User: The target is a ParB/Sulfiredoxin domain-containing protein from Mycoplasmatota, possibly just one domain of it.

Target sequence: MKYKRYQININNIIPQQHYLSRDKYKSVEKSKLDLSDYGDIFVIEYKDKVFSVDGHHRLFYLYKNGVTQVNVVCELSDNEHKLYQILADESLELGLKSISDLENKFIDDYEEYKRLWIDKCQKILKEECN

Starting antibody Fv: VH: EVKLEESGGGLVQPGGSMKLSCAASGFTDGIRKWDWVRQSPEKGLEWVAEISKSGFILAIHYAESVKGRFTVSRDDSKSSVYLQMNSLRAEDTGIYYCSGNVFRYWGQGTLVTVSA VL: QVVLTQSPGIMSASPGEKVTITCSASSSDDELYWFQQKPGTSPKLWIYSTTKRASGVPARFRGSGSGTSYSLTISRMEAEDAATYYCQQYGDNSVTFGGGTKLEIK

Co-folded model of the target and the binder:
């Protein structure tokens, strides 16, 4: 697969994920994530916009700590992932513009987070995608 | 602090087999993309294989020089990647690195020597 | 499919000297990456997206180029810059490294 790395304003990254897990976010907070070495935030480019596809809890942590420019890894796939397109279109329909829009989308119970997000993605993959 | 650690290198005869392992520690989100890269004095850095996840789909690719002989695999519950090397040749000799997330992270390397 | 040719293979530079290392690609339109490797250590991402320094890379390093011709420049050589430098590009389902340039301090 092809990749490119670039820096982008955090407010221009639309979260593809629609919920955050309180438990996963607490793990990020306890790790005291280094603001200059936070691993990779993975994105895709779709409909002339940038969507995050991995690293949402770390991305929210960066936002809460005042980080405005984020280093991202953009995936350039030979095959379009229909799941990514479906989830990105849903993010647009929900009016999500940046990770800050997930501040009121935390789910405290991990099993409920799994049902609302993880199981949803797997169902979409099974039923709408190959 | 993210660390990658390779193991499993050593001396092997031509035609033999060997399995390399690499484990990651210090990640909160795991490794999305693993690569194996080898290094020799004569060829420098040479990419060997990739195993990645994108949208719950595995993508696996090999350098032409190792296709059919090498198999990459991953175990996300152990934060680990593996390289099974079969039908080894002298030209496979080198230091083998695992690398994580589009070459951001590198292990220390493990030496593989293929010699009669 | 992508072939990267680095030049020179080996060079020496005195402290304060300007250093230029080149990488020629067999095809255009791909972004180019640079890695630094010191003896006994693993490679480190040094330059990404042709021109941008990775975290912690000194400002004296500058990447440039487009199409099939790329360069890594050190405006003023320091002793700690002695290393081997590799360029890298992605193919469709593959990754290619250049042959490397060993930079030594005089």
């Amino acid at each position: 697969m092809k990749y490119k790395r670039y820096q982008i304003n955090i407010n221009n990254i639309i979260p593809q994920q629609h919920y955050l897990s309180r438990d996963k976010y607490k793990s990020v907070e306890k790790s005291k994530l280094d603001l200059s070495d936070y691993g990779d935030i993975f994105v895709i480019e779709y409909k002339d916009k940038v969507f995050s596809v991995d690293g949402h809890h770390r991305l929210f942590y960066l936002y809460k700590n005042g980080v405005t420019q984020v280093n991202v890894v953009c995936e350039l796939s030979d095959n379009e992932h229909k799941l990514y397109q479906i989830l990105a279109d849903e993010s647009l329909e929900l009016g999500l513009k940046s990770i800050s829009d997930l501040e009121n989308k935390f789910i405290d119970d991990y099993e409920e987070y799994k049902r609302l997000w993880i199981d949803k993605c797997q169902k979409i993959l099974k039923e709408e995608c190959n | 602090e993210v660390k990658l650690e390779e193991s499993g290198g050593g001396l092997v005869q031509p035609g033999g087999s060997m399995k390399l392992s690499c484990a990651a520690s210090g990640f909160t989100d795991g490794i999305r993309k693993w690569d194996w890269v080898r290094q020799s004095p004569e060829k420098g850095l040479e990419w060997v294989a990739e195993i990645s996840k994108s949208g719950f789909i595995l993508a696996i690719h090999y350098a032409e020089s190792v296709k059919g002989r090498f198999t990459v695999s991953r175990d996300d519950s152990k934060s680990s990647v593996y390289l099974q090397m079969n039908s080894l040749r002298a030209e496979d000799t080198g230091i083998y690195y695992c690398s994580g997330n589009v070459f951001r992270y590198w292990g220390q390397g493990t030496l593989v020597t293929v010699s009669a | 499919q992508v072939v990267l040719t680095q030049s020179p293979g080996i060079m020496s530079a005195s402290p304060g000297e300007k250093v230029t290392i080149t990488c020629s690609a067999s095809s255009s339109d791909d972004e180019l990456y640079w890695f630094q490797q010191k003896p006994g250590t693993s490679p480190k991402l040094w330059i990404y997206s042709t021109t941008k320094r990775a975290s912690g890379v000194p400002a004296r390093f500058r990447g440039s180029g487009s199409g099939t011709s790329y360069s890594l420049t050190i405006s003023r050589m320091e002793a700690e810059d002695a290393a081997t430098y590799y360029c890298q590009q992605y193919g469709d389902n593959s990754v290619t490294f250049g042959g490397g340039t060993k930079l030594e301090i005089k």

Advisor: All structures and binding outcomes here are computed predictions, not assay results.

User: Numbering each chain sequentially, with H: for heavy, L: for light and no prefix for the target, does the first trial, H:V102M + L:S49A, give the target a stronger partner than the starting design?

Advisor: No, a weaker one is predicted. In CDR-H3, H:Val102 packs against Tyr3, Phe42 and Val73, and its backbone hydrogen-bonds to Arg5. Methionine loses Phe42 and that bond, while L:49 only grazes Arg5 either way. Poorer fit at H:102 is plausible, though the replacements aren't separated. The start remains the working design.

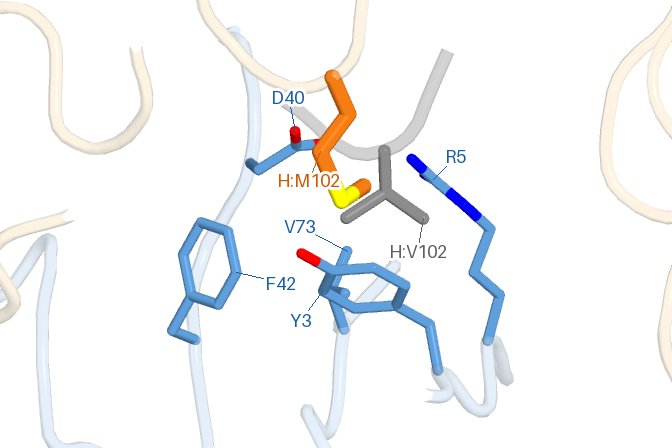
H:V102M near Tyr3, Arg5, Phe42 and Val73, with the old side chain gray, the new one orange and target residues blue. Each close-up shows one of several predicted models, with close polar atoms joined by dashes; the description keeps to bonds found in a majority of the models.

User: How's binding affected by H:G30F + L:D92Y?

Advisor: Positively, by prediction, so both enter the working design. In CDR-L3, L:Asp92 sits near the like-charged Asp78. Tyrosine instead rests against Lys2, Ser77 and Asp78, with a backbone hydrogen bond to Met1. H:Phe30 brushes Asp54, where glycine has no steady contact. Relieved repulsion and added packing may help, but neither replacement can take sole credit.

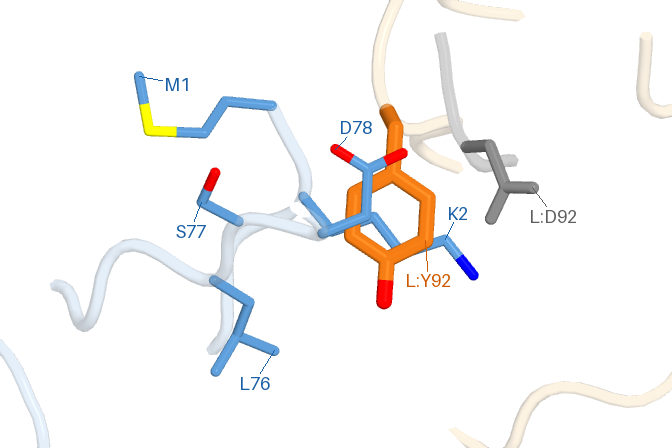
L:D92Y near Met1, Lys2, Ser77 and Asp78.

User: Will the target be bound less tightly after H:R104H?

Advisor: No, about equally tightly in the model, and arginine stays. H:Arg104 forms salt bridges with Asp37 and Asp40 but lies near the positive Arg5. Histidine hydrogen-bonds to those aspartates and keeps the packing on Gly39 and Asp40. Escaping repulsion may offset the lost salt bridges.

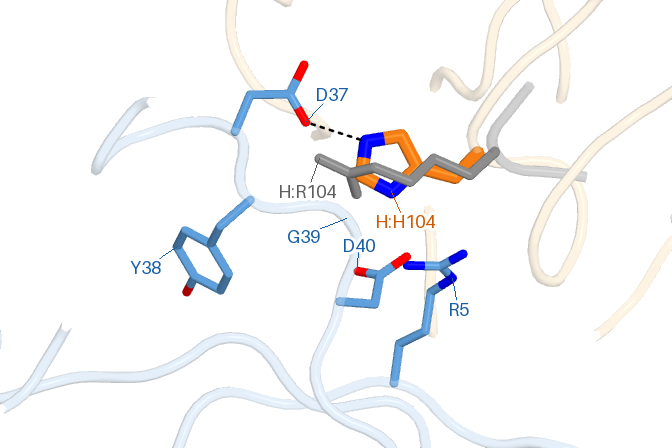
H:R104H near Arg5, Asp37, Gly39 and Asp40.

User: Is L:Y48K harmful or helpful?

Advisor: Very harmful, the predictions suggest, so it is dropped. The framework residue L:Tyr48 lies against Arg5. Lysine finds no steady contact, the binder shifts, and heavy-chain hydrogen bonds to Glu75 and His81 disappear. A positive charge beside Arg5 is probably unwelcome.

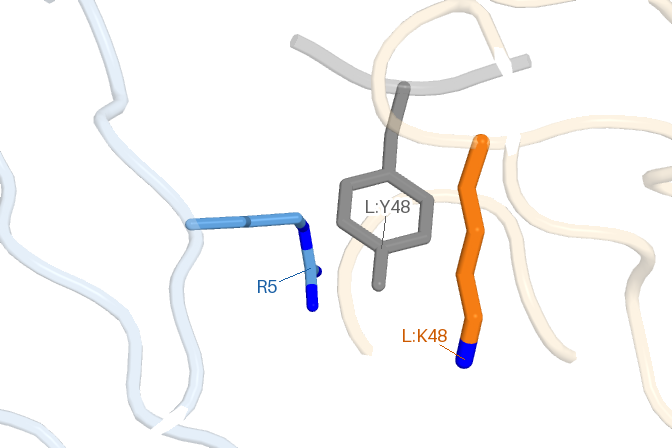
L:Y48K near Arg5.

User: Does H:F56V + H:Y105P give the target a stronger partner than the working design?

Advisor: No, a far weaker one is expected, and neither is kept. H:Phe56 in CDR-H2 nestles against Leu83, Ile118 and Cys121, a hydrophobic helical surface, whereas valine touches only Leu125. Proline removes the faint contact of H:Tyr105 with Gly39 and could distort CDR-H3. Either change may contribute.

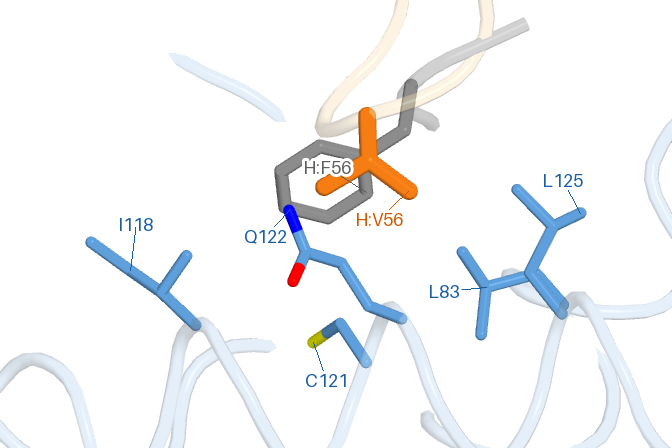
H:F56V near Leu83, Ile118, Cys121 and Leu125.

User: How's binding affected by L:S49N?

Advisor: Negatively, in the model, so serine stays. In the working design, L:Ser49 of CDR-L2 hydrogen-bonds to the Arg5 backbone, while asparagine only skims that residue. The short hydroxyl side chain seems better placed than a longer amide.

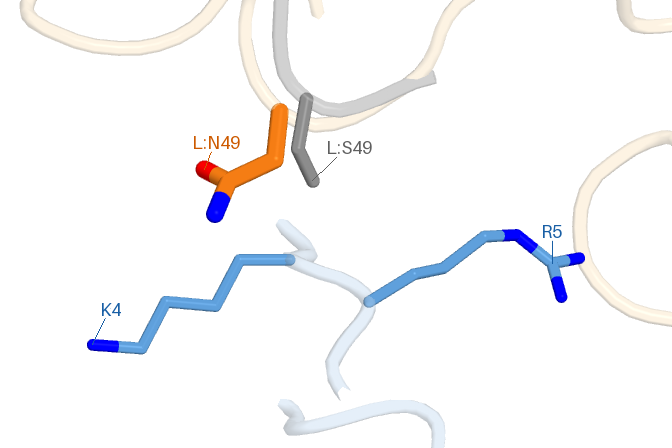
L:S49N near Lys4 and Arg5.

User: Will the target be bound less tightly after H:I57Q + H:V102W?

Advisor: Yes, much less tightly, as predicted here, and both are discarded. H:57 contacts Leu125 before and after. H:Trp102 retains Tyr3 and Phe42 and hydrogen-bonds to the Met1 backbone, but loses Val73 and the backbone bond to Arg5. The ring may be too bulky, although glutamine could share the blame.

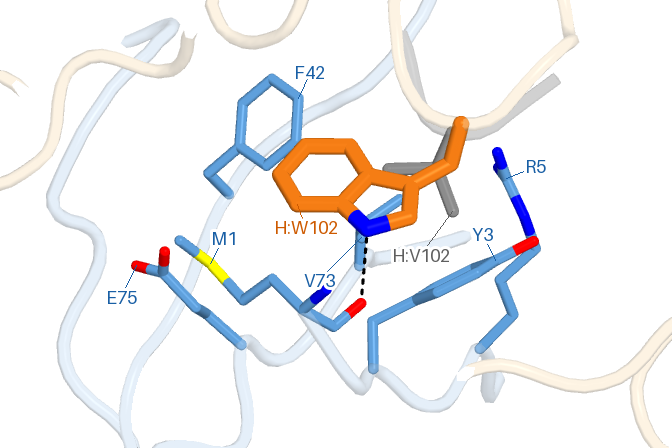
H:V102W near Met1, Tyr3, Arg5, Phe42 and Val73.

User: Is H:V102A harmful or helpful?

Advisor: Very harmful, according to the predictions, so valine stays. Alanine gives up the packing on Tyr3, Phe42 and Val73, keeps just a glancing contact with Arg5, and the binder moves. This isolates the position. With the methionine and tryptophan trials, it suggests a hydrophobic site closely matched to valine's size.

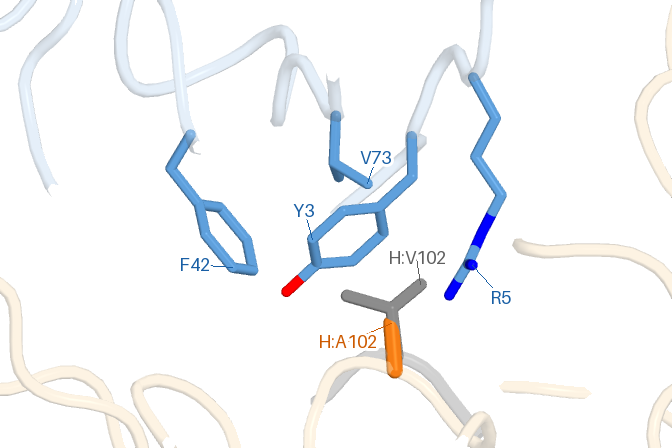
H:V102A near Tyr3, Arg5, Phe42 and Val73.

User: Does H:F30G + H:R104K give the target a stronger partner?

Advisor: No, a weaker one is computed, and the working design stands. Reverting H:30 to glycine removes its light touch on Asp54. H:Lys104 keeps the salt bridges to Asp37 and Asp40 and bonds to the Gly39 backbone, but lacks arginine's packing on Gly39 and Asp40. Either loss could matter.

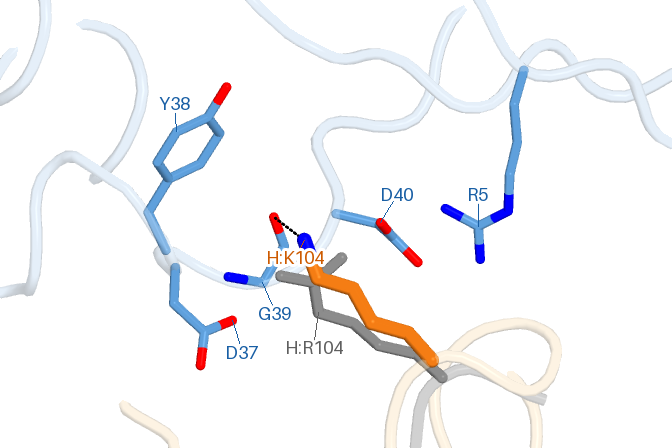
H:R104K near Asp37, Gly39 and Asp40.

User: How's binding affected by L:Y48N?

Advisor: It isn't, really, in the model, and tyrosine is retained. Asparagine lies against Arg5 as tyrosine does. An aromatic ring therefore seems dispensable, which supports charge as the trouble with lysine here.

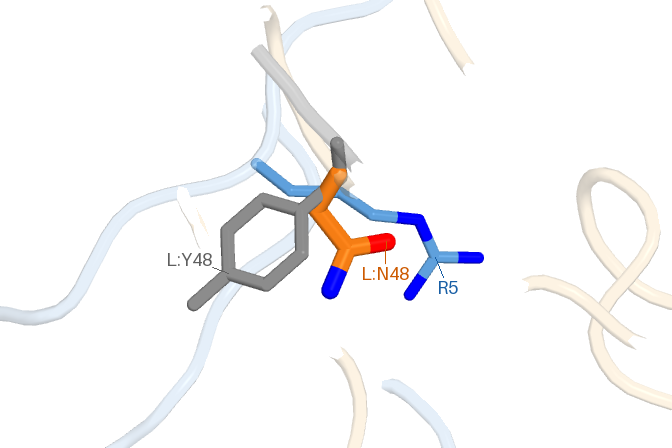
L:Y48N near Arg5.

User: Will the target be bound less tightly after L:Y90F?

Advisor: Yes, less tightly is the prediction, so it is set aside. Both rings pack against Lys2 and Tyr3, so the local contacts don't explain the result. Elsewhere, H:Ser54 loses its backbone bond to His81 and H:Arg104 its packing on Gly39. The hydroxyl may matter indirectly.

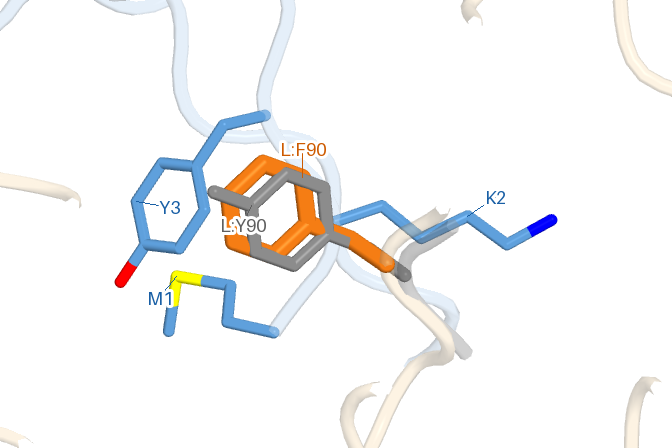
L:Y90F near Met1, Lys2 and Tyr3.

User: Is L:Y33H + L:Y92N harmful or helpful?

Advisor: Harmful, going by the predictions, and both tyrosines stay. L:Tyr33 in CDR-L1 hydrogen-bonds to the Tyr3 backbone, while histidine has no steady contact. L:Asn92 preserves the backbone bond to Met1 but sheds the packing on Lys2, Ser77 and Asp78. Both shorter side chains seem to lack reach, though their separate costs are unknown.

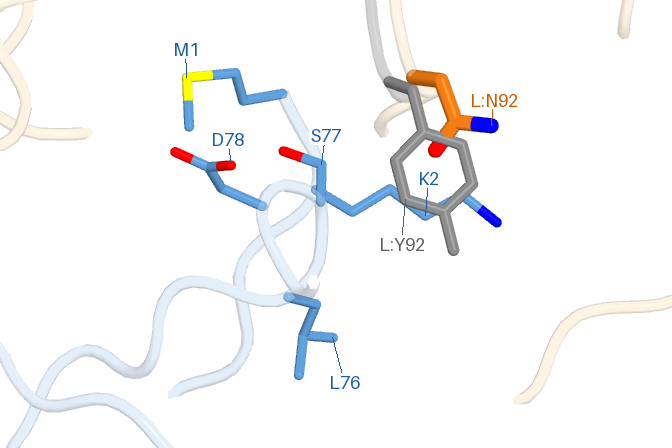
L:Y92N near Met1, Lys2, Ser77 and Asp78.

User: Does H:K33V give the target a stronger partner?

Advisor: Yes, a stronger partner is predicted, and it joins the working design. H:Lys33 in CDR-H1 packs on Tyr3 without a salt bridge, while valine contacts both Tyr3 and Phe42. A compact nonpolar group probably suits these rings better than an unpaired charge. CDR-H3 also gains hydrogen bonds to Asp37 and Gly39, though L:Tyr33 loses its bond to Tyr3.

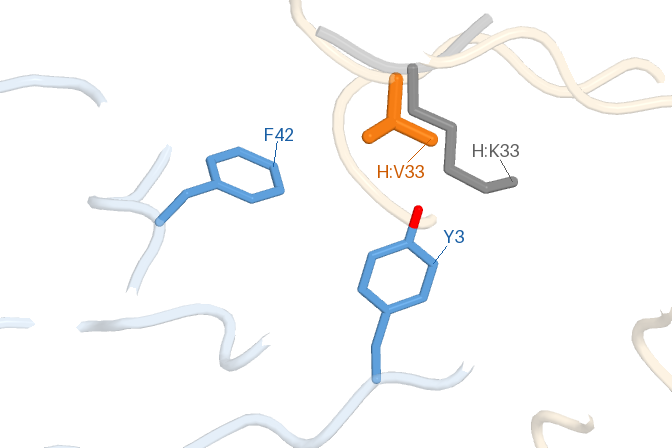
H:K33V near Tyr3 and Phe42.

User: How's binding affected by H:G55M?

Advisor: Hardly at all, as modelled, so glycine remains. The H:Gly55 backbone hydrogen-bonds to Tyr84. Methionine exchanges that for packing against Leu83 and Cys121, apparently an even trade.

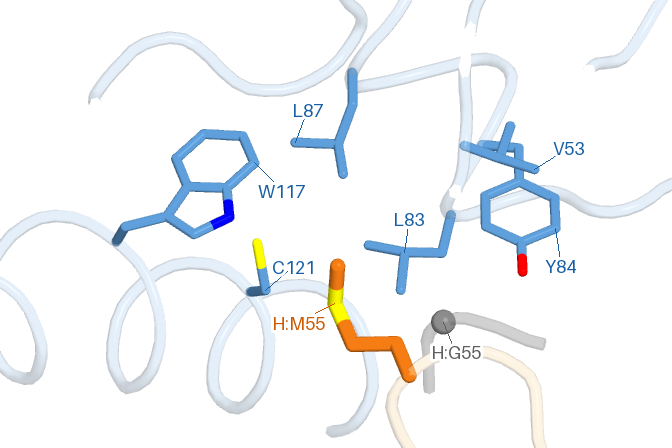
H:G55M near Leu83, Tyr84 and Cys121.

User: Will the target be bound less tightly after H:R104D?

Advisor: Yes, it is expected to be bound less tightly, and arginine stays. Aspartate loses the salt bridges to Asp37 and Asp40, along with the packing, and puts negative charge near Asp40. Since histidine is tolerated, this acidic loop seems to need a hydrogen-bond donor more than a full positive charge.

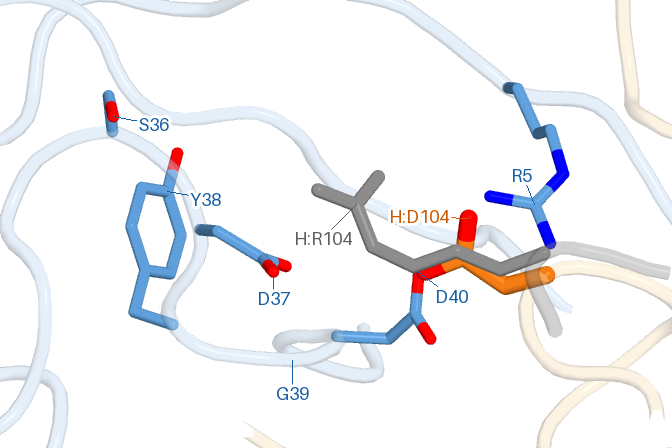
H:R104D near Asp37, Gly39 and Asp40.

User: Is H:S54I harmful or helpful?

Advisor: Helpful, the predictions indicate, so it is carried forward. H:Ser54 in CDR-H2 hydrogen-bonds to Glu75. Isoleucine gives that up, packs against Phe42 and keeps the backbone bond to Tyr84. H:Val102 loses contact with Phe42, while L:Tyr33 regains its bond to Tyr3. Covering the aromatic ring may be worth more than a polar bond that competes with water.

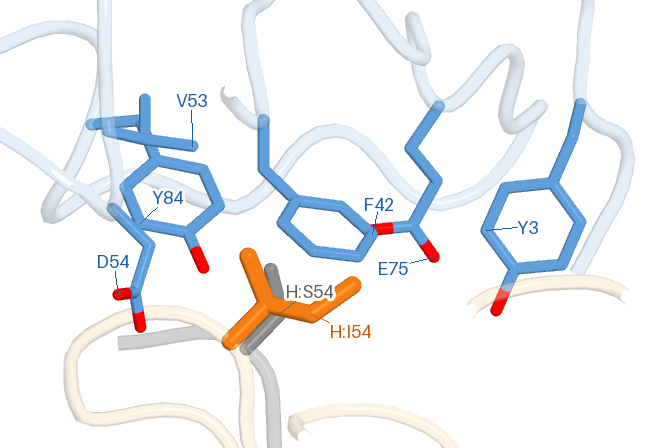
H:S54I near Phe42, Glu75 and Tyr84.

User: Does H:N101Y give the target a stronger partner?

Advisor: No, an equivalent one by prediction, and asparagine is kept. H:Asn101 packs on Phe42 and hydrogen-bonds to the Gly39 backbone. Tyrosine swaps these for packing on Gly39. Both bond to Arg5 through their own backbone, which may explain the tolerance.

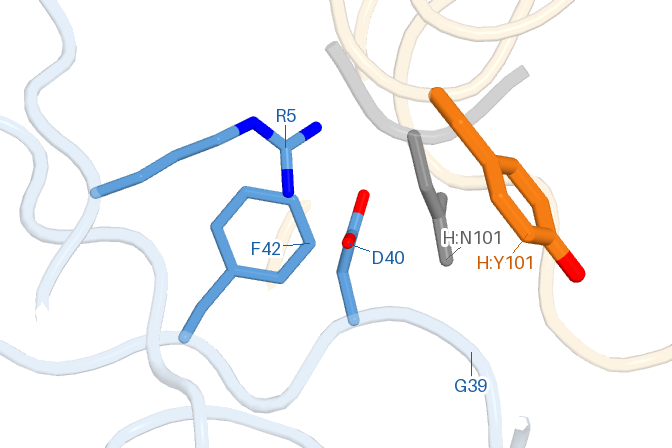
H:N101Y near Arg5, Gly39 and Phe42.

User: Which design is best overall, and what does this target want?

Advisor: The best carries H:G30F + H:K33V + H:S54I + L:D92Y. It is predicted to bind far better than the start, with a confidently modelled interface.

Final sequence: VH: EVKLEESGGGLVQPGGSMKLSCAASGFTDFIRVWDWVRQSPEKGLEWVAEISKIGFILAIHYAESVKGRFTVSRDDSKSSVYLQMNSLRAEDTGIYYCSGNVFRYWGQGTLVTVSA VL: QVVLTQSPGIMSASPGEKVTITCSASSSDDELYWFQQKPGTSPKLWIYSTTKRASGVPARFRGSGSGTSYSLTISRMEAEDAATYYCQQYGYNSVTFGGGTKLEIK

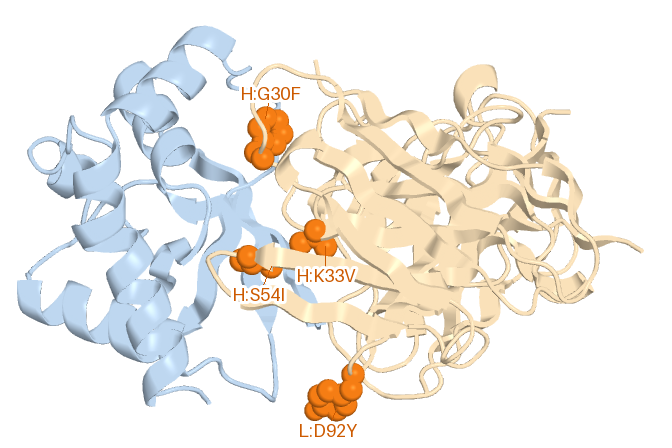
The final complex, with the target pale blue, the binder pale orange and side chains that differ from the start as orange spheres.

The predictions favor compact, branched hydrophobic side chains on the strand surface formed by Tyr3, Phe42 and Val73: valine at H:33 and H:102, and isoleucine at H:54. Shrinking H:102 is costly, and larger residues there fare poorly too, though only tried in pairs.

Around this core they favor aromatics. H:Phe56 covers Leu83, Ile118 and Cys121, H:Phe30 ends up against Leu33, Tyr38, Gly39 and Arg58, and L:Tyr92 meets Asp78, although all these are judged through paired replacements. Near the target's first strand, they favor tyrosine at L:90, serine at L:49 and probably tyrosine at L:33, with the backbones of H:101 and H:102 bonding to Arg5. The acidic loop at Asp37 and Asp40 suits arginine or histidine at H:104.

The predictions disfavor like charges facing each other: lysine at L:48 beside Arg5, aspartate at H:104 beside Asp40, and possibly aspartate at L:92 beside Asp78.